# Shaping a minibinder against a RagB/SusD family protein

The target is a RagB/SusD family nutrient uptake outer membrane protein from Prevotella sp., possibly a single domain of it. Its site spans several helices and adjoining loops, with nonpolar residues such as F39, M121 and I144 among charged ones such as R49, D117 and R125.

Target sequence: MYSAIKDYNIFISSAQNYGNANADSKADADLYAGEALCFRAYSYMELVRHFAKAYNAATASSDLGVPLVIAYNQLEKPHRATVAKVYEQIKADLDQAASLGIADKKGKLRSELVTADVLNMLYARYYLDTKNNEKAAEYAEKVINSEAEYVVSSNADYK

Starting binder, 72 residues: SFFSSKQRRIFLKDILLDGLEVVFEVVKDVKGSISESIKKAYEKLKDELEELDDDDIDFDEIADKFKKIFRR

Modelled complex:
Amino acid sequence: MYSAIKDYNIFISSAQNYGNANADSKADADLYAGEALCFRAYSYMELVRHFAKAYNAATASSDLGVPLVIAYNQLEKPHRATVAKVYEQIKADLDQAASLGIADKKGKLRSELVTADVLNMLYARYYLDTKNNEKAAEYAEKVINSEAEYVVSSNADYK
Amino acid sequence: SFFSSKQRRIFLKDILLDGLEVVFEVVKDVKGSISESIKKAYEKLKDELEELDDDDIDFDEIADKFKKIFRR
Repeated sequence: MYSAIKDYNIFISSAQNYGNANADSKADADLYAGEALCFRAYSYMELVRHFAKAYNAATASSDLGVPLVIAYNQLEKPHRATVAKVYEQIKADLDQAASLGIADKKGKLRSELVTADVLNMLYARYYLDTKNNEKAAEYAEKVINSEAEYVVSSNADYK
Repeated sequence: SFFSSKQRRIFLKDILLDGLEVVFEVVKDVKGSISESIKKAYEKLKDELEELDDDDIDFDEIADKFKKIFRR
């Protein structure tokens, strides 16, 4: 799990540096960075769900979570962050992915790209894990009610 | 390695399985119950996705089936 996270950290940094240096490619580079942020958020949700206590608002700030490795060149694993800090990082990654264009990316999942539907599924999991059932329902509804663009799209959209 | 199409298929399969579960659980919690036909459709789709080889997954077809479960 952590070797994959290190790959995400390297790719996020590299894609953003490339997009900042190459204006014509910035939008695509931002989407690739957003994808890696979604994968990192998912990886940390899996780690914290398997290796730490479930989120509890009264105790999450002291319950031990998992180590957070988010720096490109981080060679040593830090001590375990709290459950609250792990979920805070997960939320930050999802919010950054949204701002990089994933929130508006309508999908051809067969091109294996992370889309707004994937992001909204991740938000729904995040909010369910953090016991915000109202927000979890909001994001689940976004997935269920999203336009059926995958079904009604022409061949041009798929090529 | 992370960004090969094979690796992306593996991660998308995992995220879709989790997405099926979280949306199903949230709808169940909001409604207080869920119909047997919706439960069966969800379980069938989950089993189908788990049994498919990563190379055989049509993600657009799975996403379409998933959304239709909750529009019945």

All structures and binding outcomes here come from computer prediction rather than experiment. Each mutant is made from the running best, initially the starting binder, and compared with it. Edits always refer to binder residues.

## The first helix and its neighbors

Binder V26 rests against target L128, A136, A137 and A140, while R71 hydrogen-bonds to the target backbone at I144 and S146. Weaker or stronger in prediction: the binder with V26F/R71N?

Much weaker, with no reliable placement on the target. A ring may crowd the alanine-lined patch, and asparagine may fall short of the backbone.

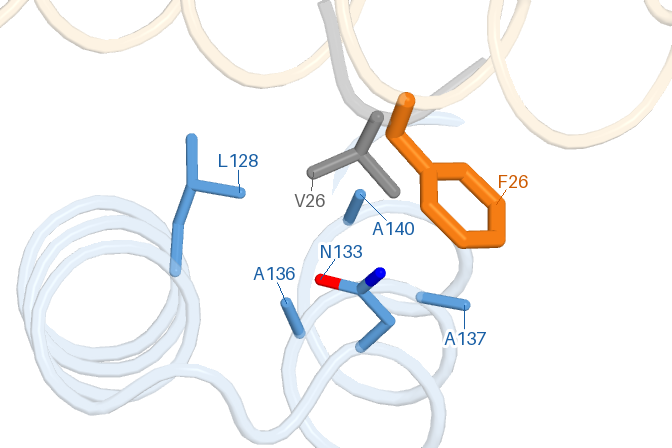
V26F near target L128, A136, A137 and A140, with the old side chain gray, the new one orange and target residues blue. In every panel, a dashed line is a polar contact in that particular model; the text goes by what most predictions agree on, which may be fewer bonds.

Binder I15 contacts target F39, Y42 and L122, and L16 contacts target M121. Does I15V/L16I bring stronger predicted binding than that of the running best?

Yes, and this becomes the running best. V15 trades target F39 for M121, and I16 keeps M121. Compact branched side chains may fit more snugly, though neither edit is tested alone.

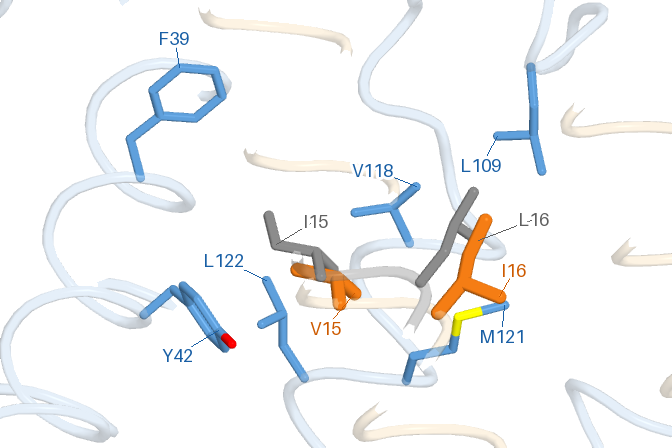
I15V/L16I beside target F39, Y42, M121 and L122.

Binder R9 forms a salt bridge with target E112, which L12 also touches. True or false: R9Y/L12M is predicted to strengthen binding.

False; it gets much weaker. Y9 finds no lasting partner, M12 moves to target V118, and the binder shifts. Losing the charge pair plausibly loosens this end of the helix.

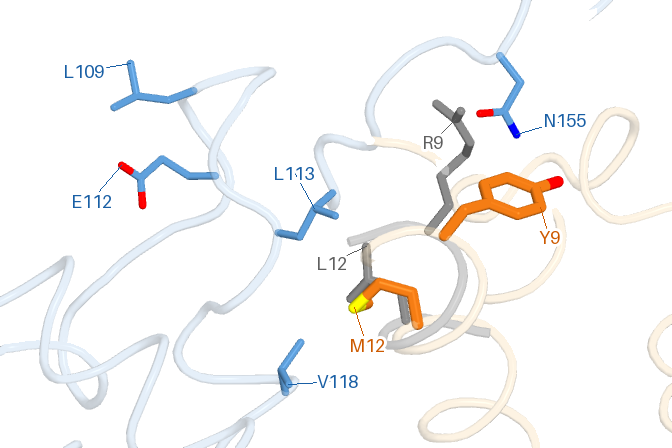
R9Y/L12M near target E112, L113 and V118.

Binder L12 touches target E112, G19 grazes target M121, and A63 grazes target L109. Is L12M/G19S/A63F modelled as weaker or stronger?

Weaker. M12 reaches target F39, S19 meets M121, and F63 covers D117, V118 and M121. However, binder D18 loses its salt bridges to target R49 and R125, which may outweigh the added packing.

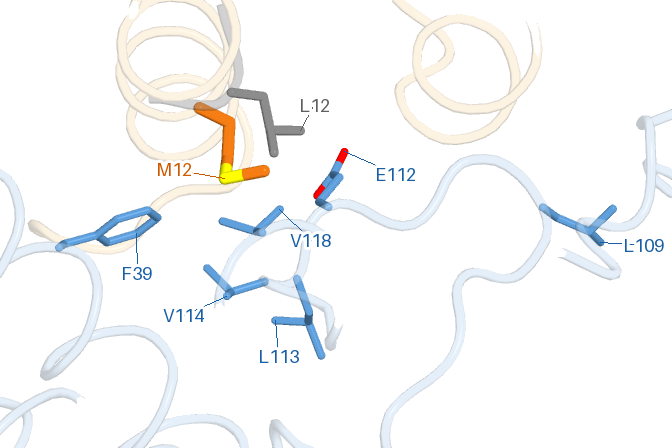
L12M near target F39, E112 and V118.

Binder F3 contacts target Y8, A36 and F39, and R9 pairs with target E112. D18 bridges to target R49 and R125, close to the like-charged E46. Should F3Y/R9H/D18I bind more strongly than the running best?

No, predicted binding weakens sharply. Y3 loses target A36, H9 has no stable contact, and I18 lies against target Y42 and R125. Removing salt bridges at both positions is a likely cost.

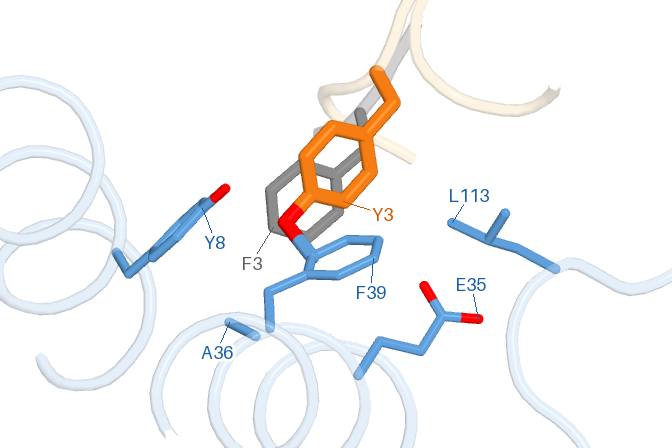
F3Y near target Y8, A36 and F39.

Binder V15 nestles among target Y42, M121 and L122, while A63 brushes target L109. True or false: V15E/A63Y improves computed binding.

False; it falls steeply, and the complex is left uncertain. Burying a carboxylate among nonpolar groups is probably costly, and tyrosine may add crowding.

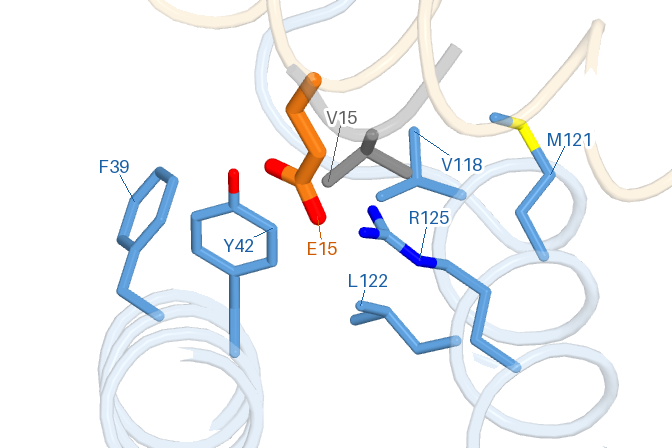
V15E among target Y42, M121, L122 and R125.

## The binder's ends and the central groove

Binder F2 touches target D7 and F11, D14 lies against target Y42, and F66 skims target M121 and V143. Weaker or stronger in the model: F2Y/D14M/F66W?

Much weaker. Y2 keeps its partners, but M14 only grazes target Y42 and W66 makes no lasting contact. Binder K67 and F70 lose their links to target D117 and I144, respectively, suggesting that tryptophan disturbs the third helix's seating.

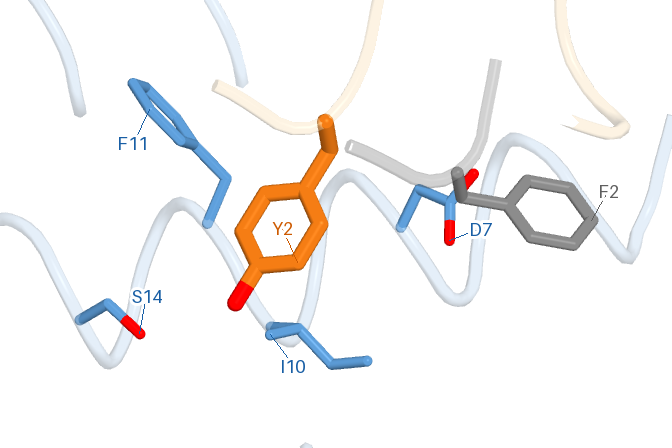
F2Y near target D7 and F11, with the old binder laid onto the new pose.

Binder D18 touches target Y42 and pairs with R49 and R125; A63 lightly meets target L109. Does D18A/A63H yield stronger predicted binding?

No, it weakens greatly. H63 contacts target L109, D117 and M121, but A18 hardly reaches R125. The acid's attraction to the arginines probably outweighs its repulsion from target E46.

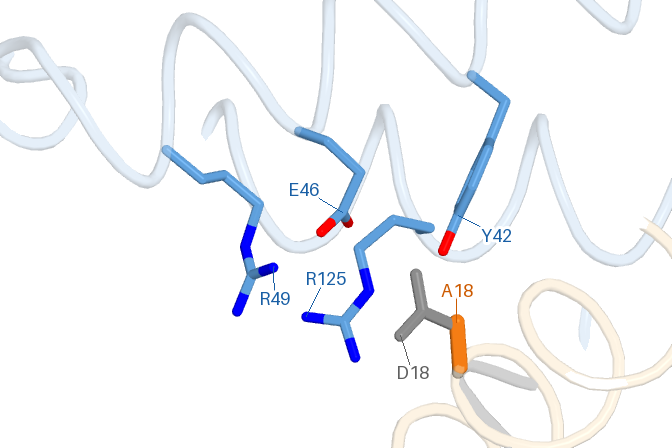
D18A facing target Y42, E46, R49 and R125.

Binder F11 contacts target C38, F39, Y42, V114 and V118, and V15 contacts target Y42, M121 and L122. D60 hydrogen-bonds to the target backbone at L109 and R110 and pairs with R110's charge. True or false: F11L/V15A/D60E should strengthen binding.

False; predicted binding gets much weaker. L11 touches only target Y8 and F39, and A15 only Y42. E60 leaves the loop and sits near the like-charged target E149. Any of these losses could contribute.

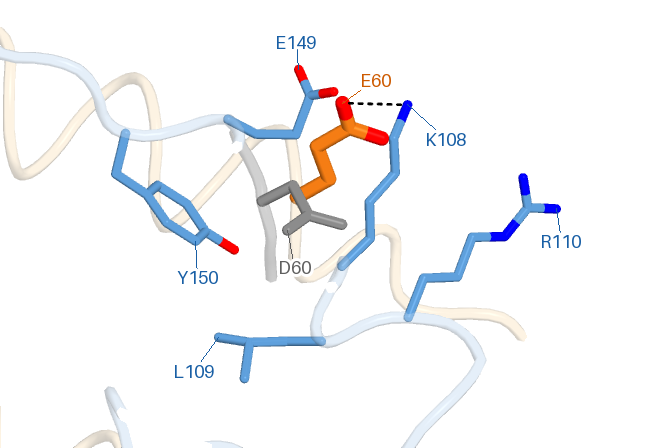
D60E near target K108, L109, R110 and E149.

Binder D14 lies against target Y42, and G19 just reaches target M121. Weaker or stronger, as computed: the binder with D14N/G19S?

Stronger, and both edits carry forward. N14 keeps target Y42, S19 settles against M121, and binder F66 gains target V143. Serine may fill a small gap, but it also appeared in a weaker mutant, so the credit remains unassigned.

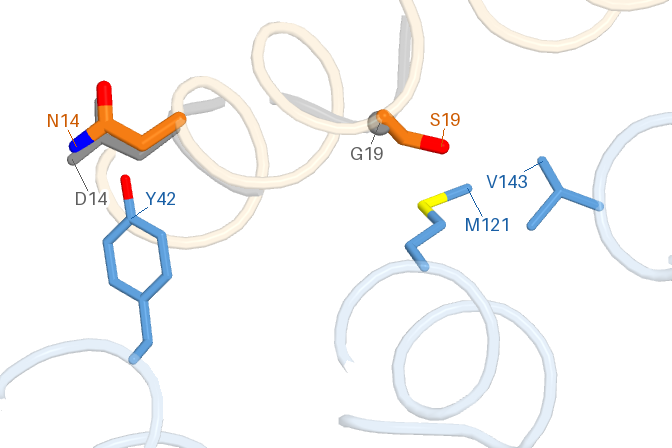
D14N/G19S with target Y42, M121 and V143.

## The third helix and the rim of the site

Binder S19 contacts target M121 and F70 contacts target I144. R71 hydrogen-bonds to the target backbone at I144 and S146 and pairs with E147. Is S19N/F70Q/R71M expected to outdo the running best?

No, predicted binding is far weaker, with no dependable arrangement. Glutamine is a poor nonpolar partner, methionine cannot replace arginine's polar bonds, and asparagine may be too large at 19.

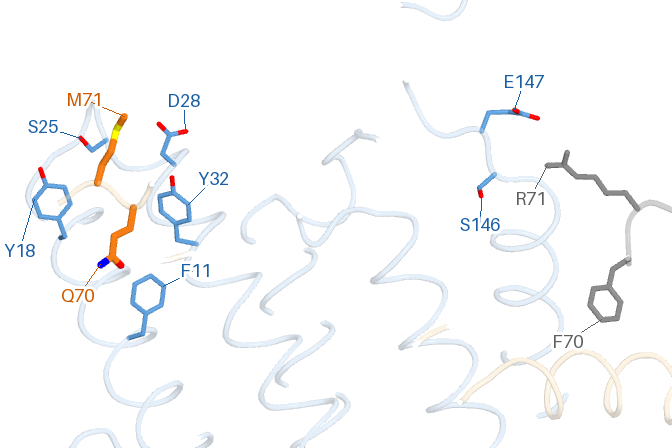
F70Q/R71M, with the mutant laid onto the earlier pose and target F11, Y32, S146 and E147 drawn.

Binder I34, in a loop, has no regular target partner, while F66 touches target V143. True or false: I34V/F66Y strengthens modelled binding.

False; it gets weaker. V34 stays out of contact and Y66 keeps target V143. Binder V26 loses target A140 and R71 loses its bridge to target E147, but the edited residues' own contacts do not explain why.

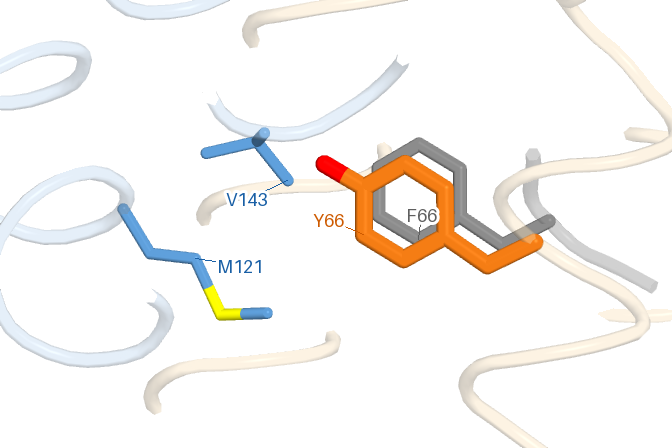
F66Y beside target M121 and V143.

Binder F11 contacts target C38, F39, Y42 and V118, and V15 contacts target Y42, M121 and L122. K67 touches target I144 and hydrogen-bonds to S146. Weaker or stronger in prediction: F11V/V15W/K67N?

Much weaker, and the binder cannot be placed with confidence. Valine probably underfills the space at 11, tryptophan overfills that at 15, and asparagine lacks lysine's reach.

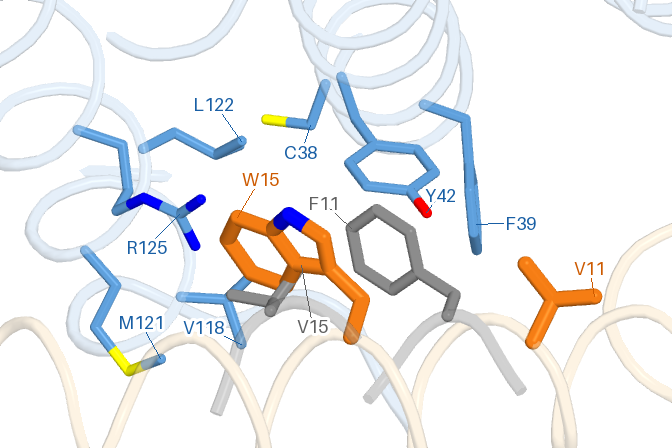
F11V/V15W among target C38, F39, Y42, V118, M121 and L122.

The binder's D29 and Y42 have no lasting target contacts, and its A63 brushes target L109. Does D29N/Y42K/A63L bring stronger computed binding?

Yes, making this the running best. L63 fits against target L109, D117 and M121, N29 grazes L128 and N133, and K42 remains out of contact. Binder E25 and V26 gain target L128. Leucine may suit this hollow better than the rings tried earlier, though no mutant isolates it.

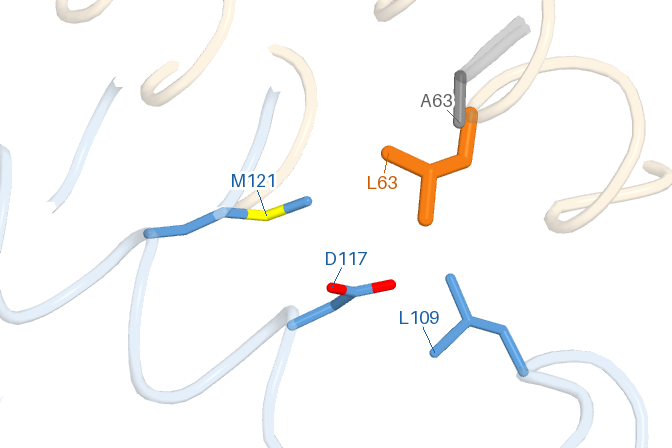
A63L beside target L109, D117 and M121.

Binder F11 lies on target C38, F39, Y42 and V118, and V26 on target L128, A136, A137 and A140. K67 pairs with target D117, touches I144 and hydrogen-bonds to S146. True or false: F11I/V26F/K67W is predicted to tighten binding.

False; it becomes much weaker, and the binder moves. I11 loses target C38 and V118, F26 slides from L128 toward I144, and W67 merely skims V143, I144 and S146. Poorer fit and lost polar bonds probably combine.

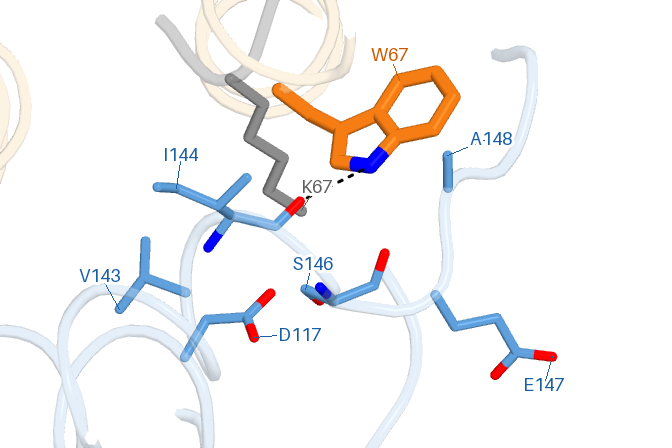
K67W near target D117, V143, I144 and S146.

Binder R8 forms a salt bridge with target E35, while K67 engages target D117, I144 and S146. Is the binder with R8Y/K67N computed to be weaker or stronger?

Weaker. Y8 hydrogen-bonds to target E35 and contacts F39, E112 and L113, but N67 retains only I144. The new packing apparently cannot repay the lost salt bridges and hydrogen bonds.

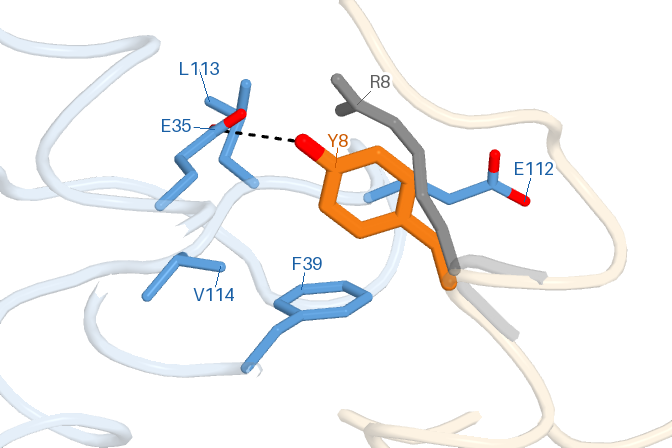
R8Y near target E35, F39, E112 and L113.

Binder Q7 has no consistent target partner, and V30 grazes target A137. Does Q7E/V30K bring stronger predicted binding than that of the running best?

No; binding roughly matches it, and the edits are not kept. E7 brushes target F39 and K30 makes no lasting contact, so both positions seem peripheral.

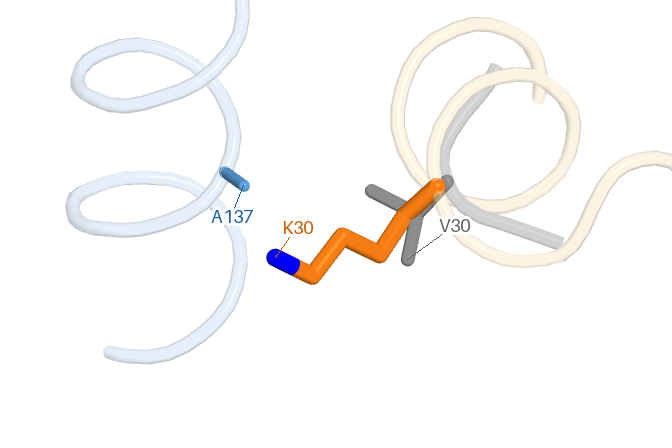
V30K near target A137.

## What this target wants from a binder

The best design carries D14N/I15V/L16I/G19S/D29N/Y42K/A63L. It is predicted to bind far better than the start, with a confidently modelled interface.

Final binder: SFFSSKQRRIFLKNVILDSLEVVFEVVKNVKGSISESIKKAKEKLKDELEELDDDDIDFDEILDKFKKIFRR

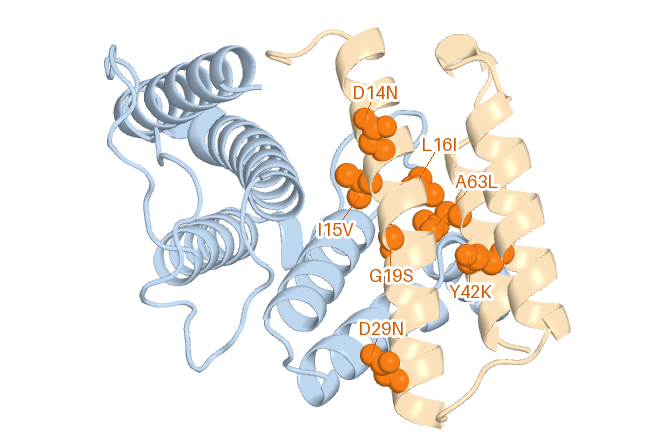
The final complex, with the target pale blue, the binder pale orange and side chains that differ from the start as orange spheres.

Because edits came in groups, individual preferences are inferences. The predictions favor a closely fitted nonpolar core: binder F11 against target F39 and Y42, V15 and I16 against target M121, and a small residue at 19. Binder V22, V23 and V26 cover the target surface from A124 to I144. On the third helix, the predictions favor leucine at 63, against target L109 and M121, and phenylalanine at 66 and 70.

Around that core, they favor matched charges and hydrogen bonds: binder R8 with target E35, D18 with target R49 and R125, D60 with the target's L109–R110 backbone, K67 with target D117 and S146, and R71 with the target backbone at I144 and S146.

They disfavor removing those polar side chains or binder R9, shrinking binder F11, placing alanine, an acid or great bulk at 15, and adding rings at 26 or 63. Extra packing did not rescue the mutants that gave up salt bridges.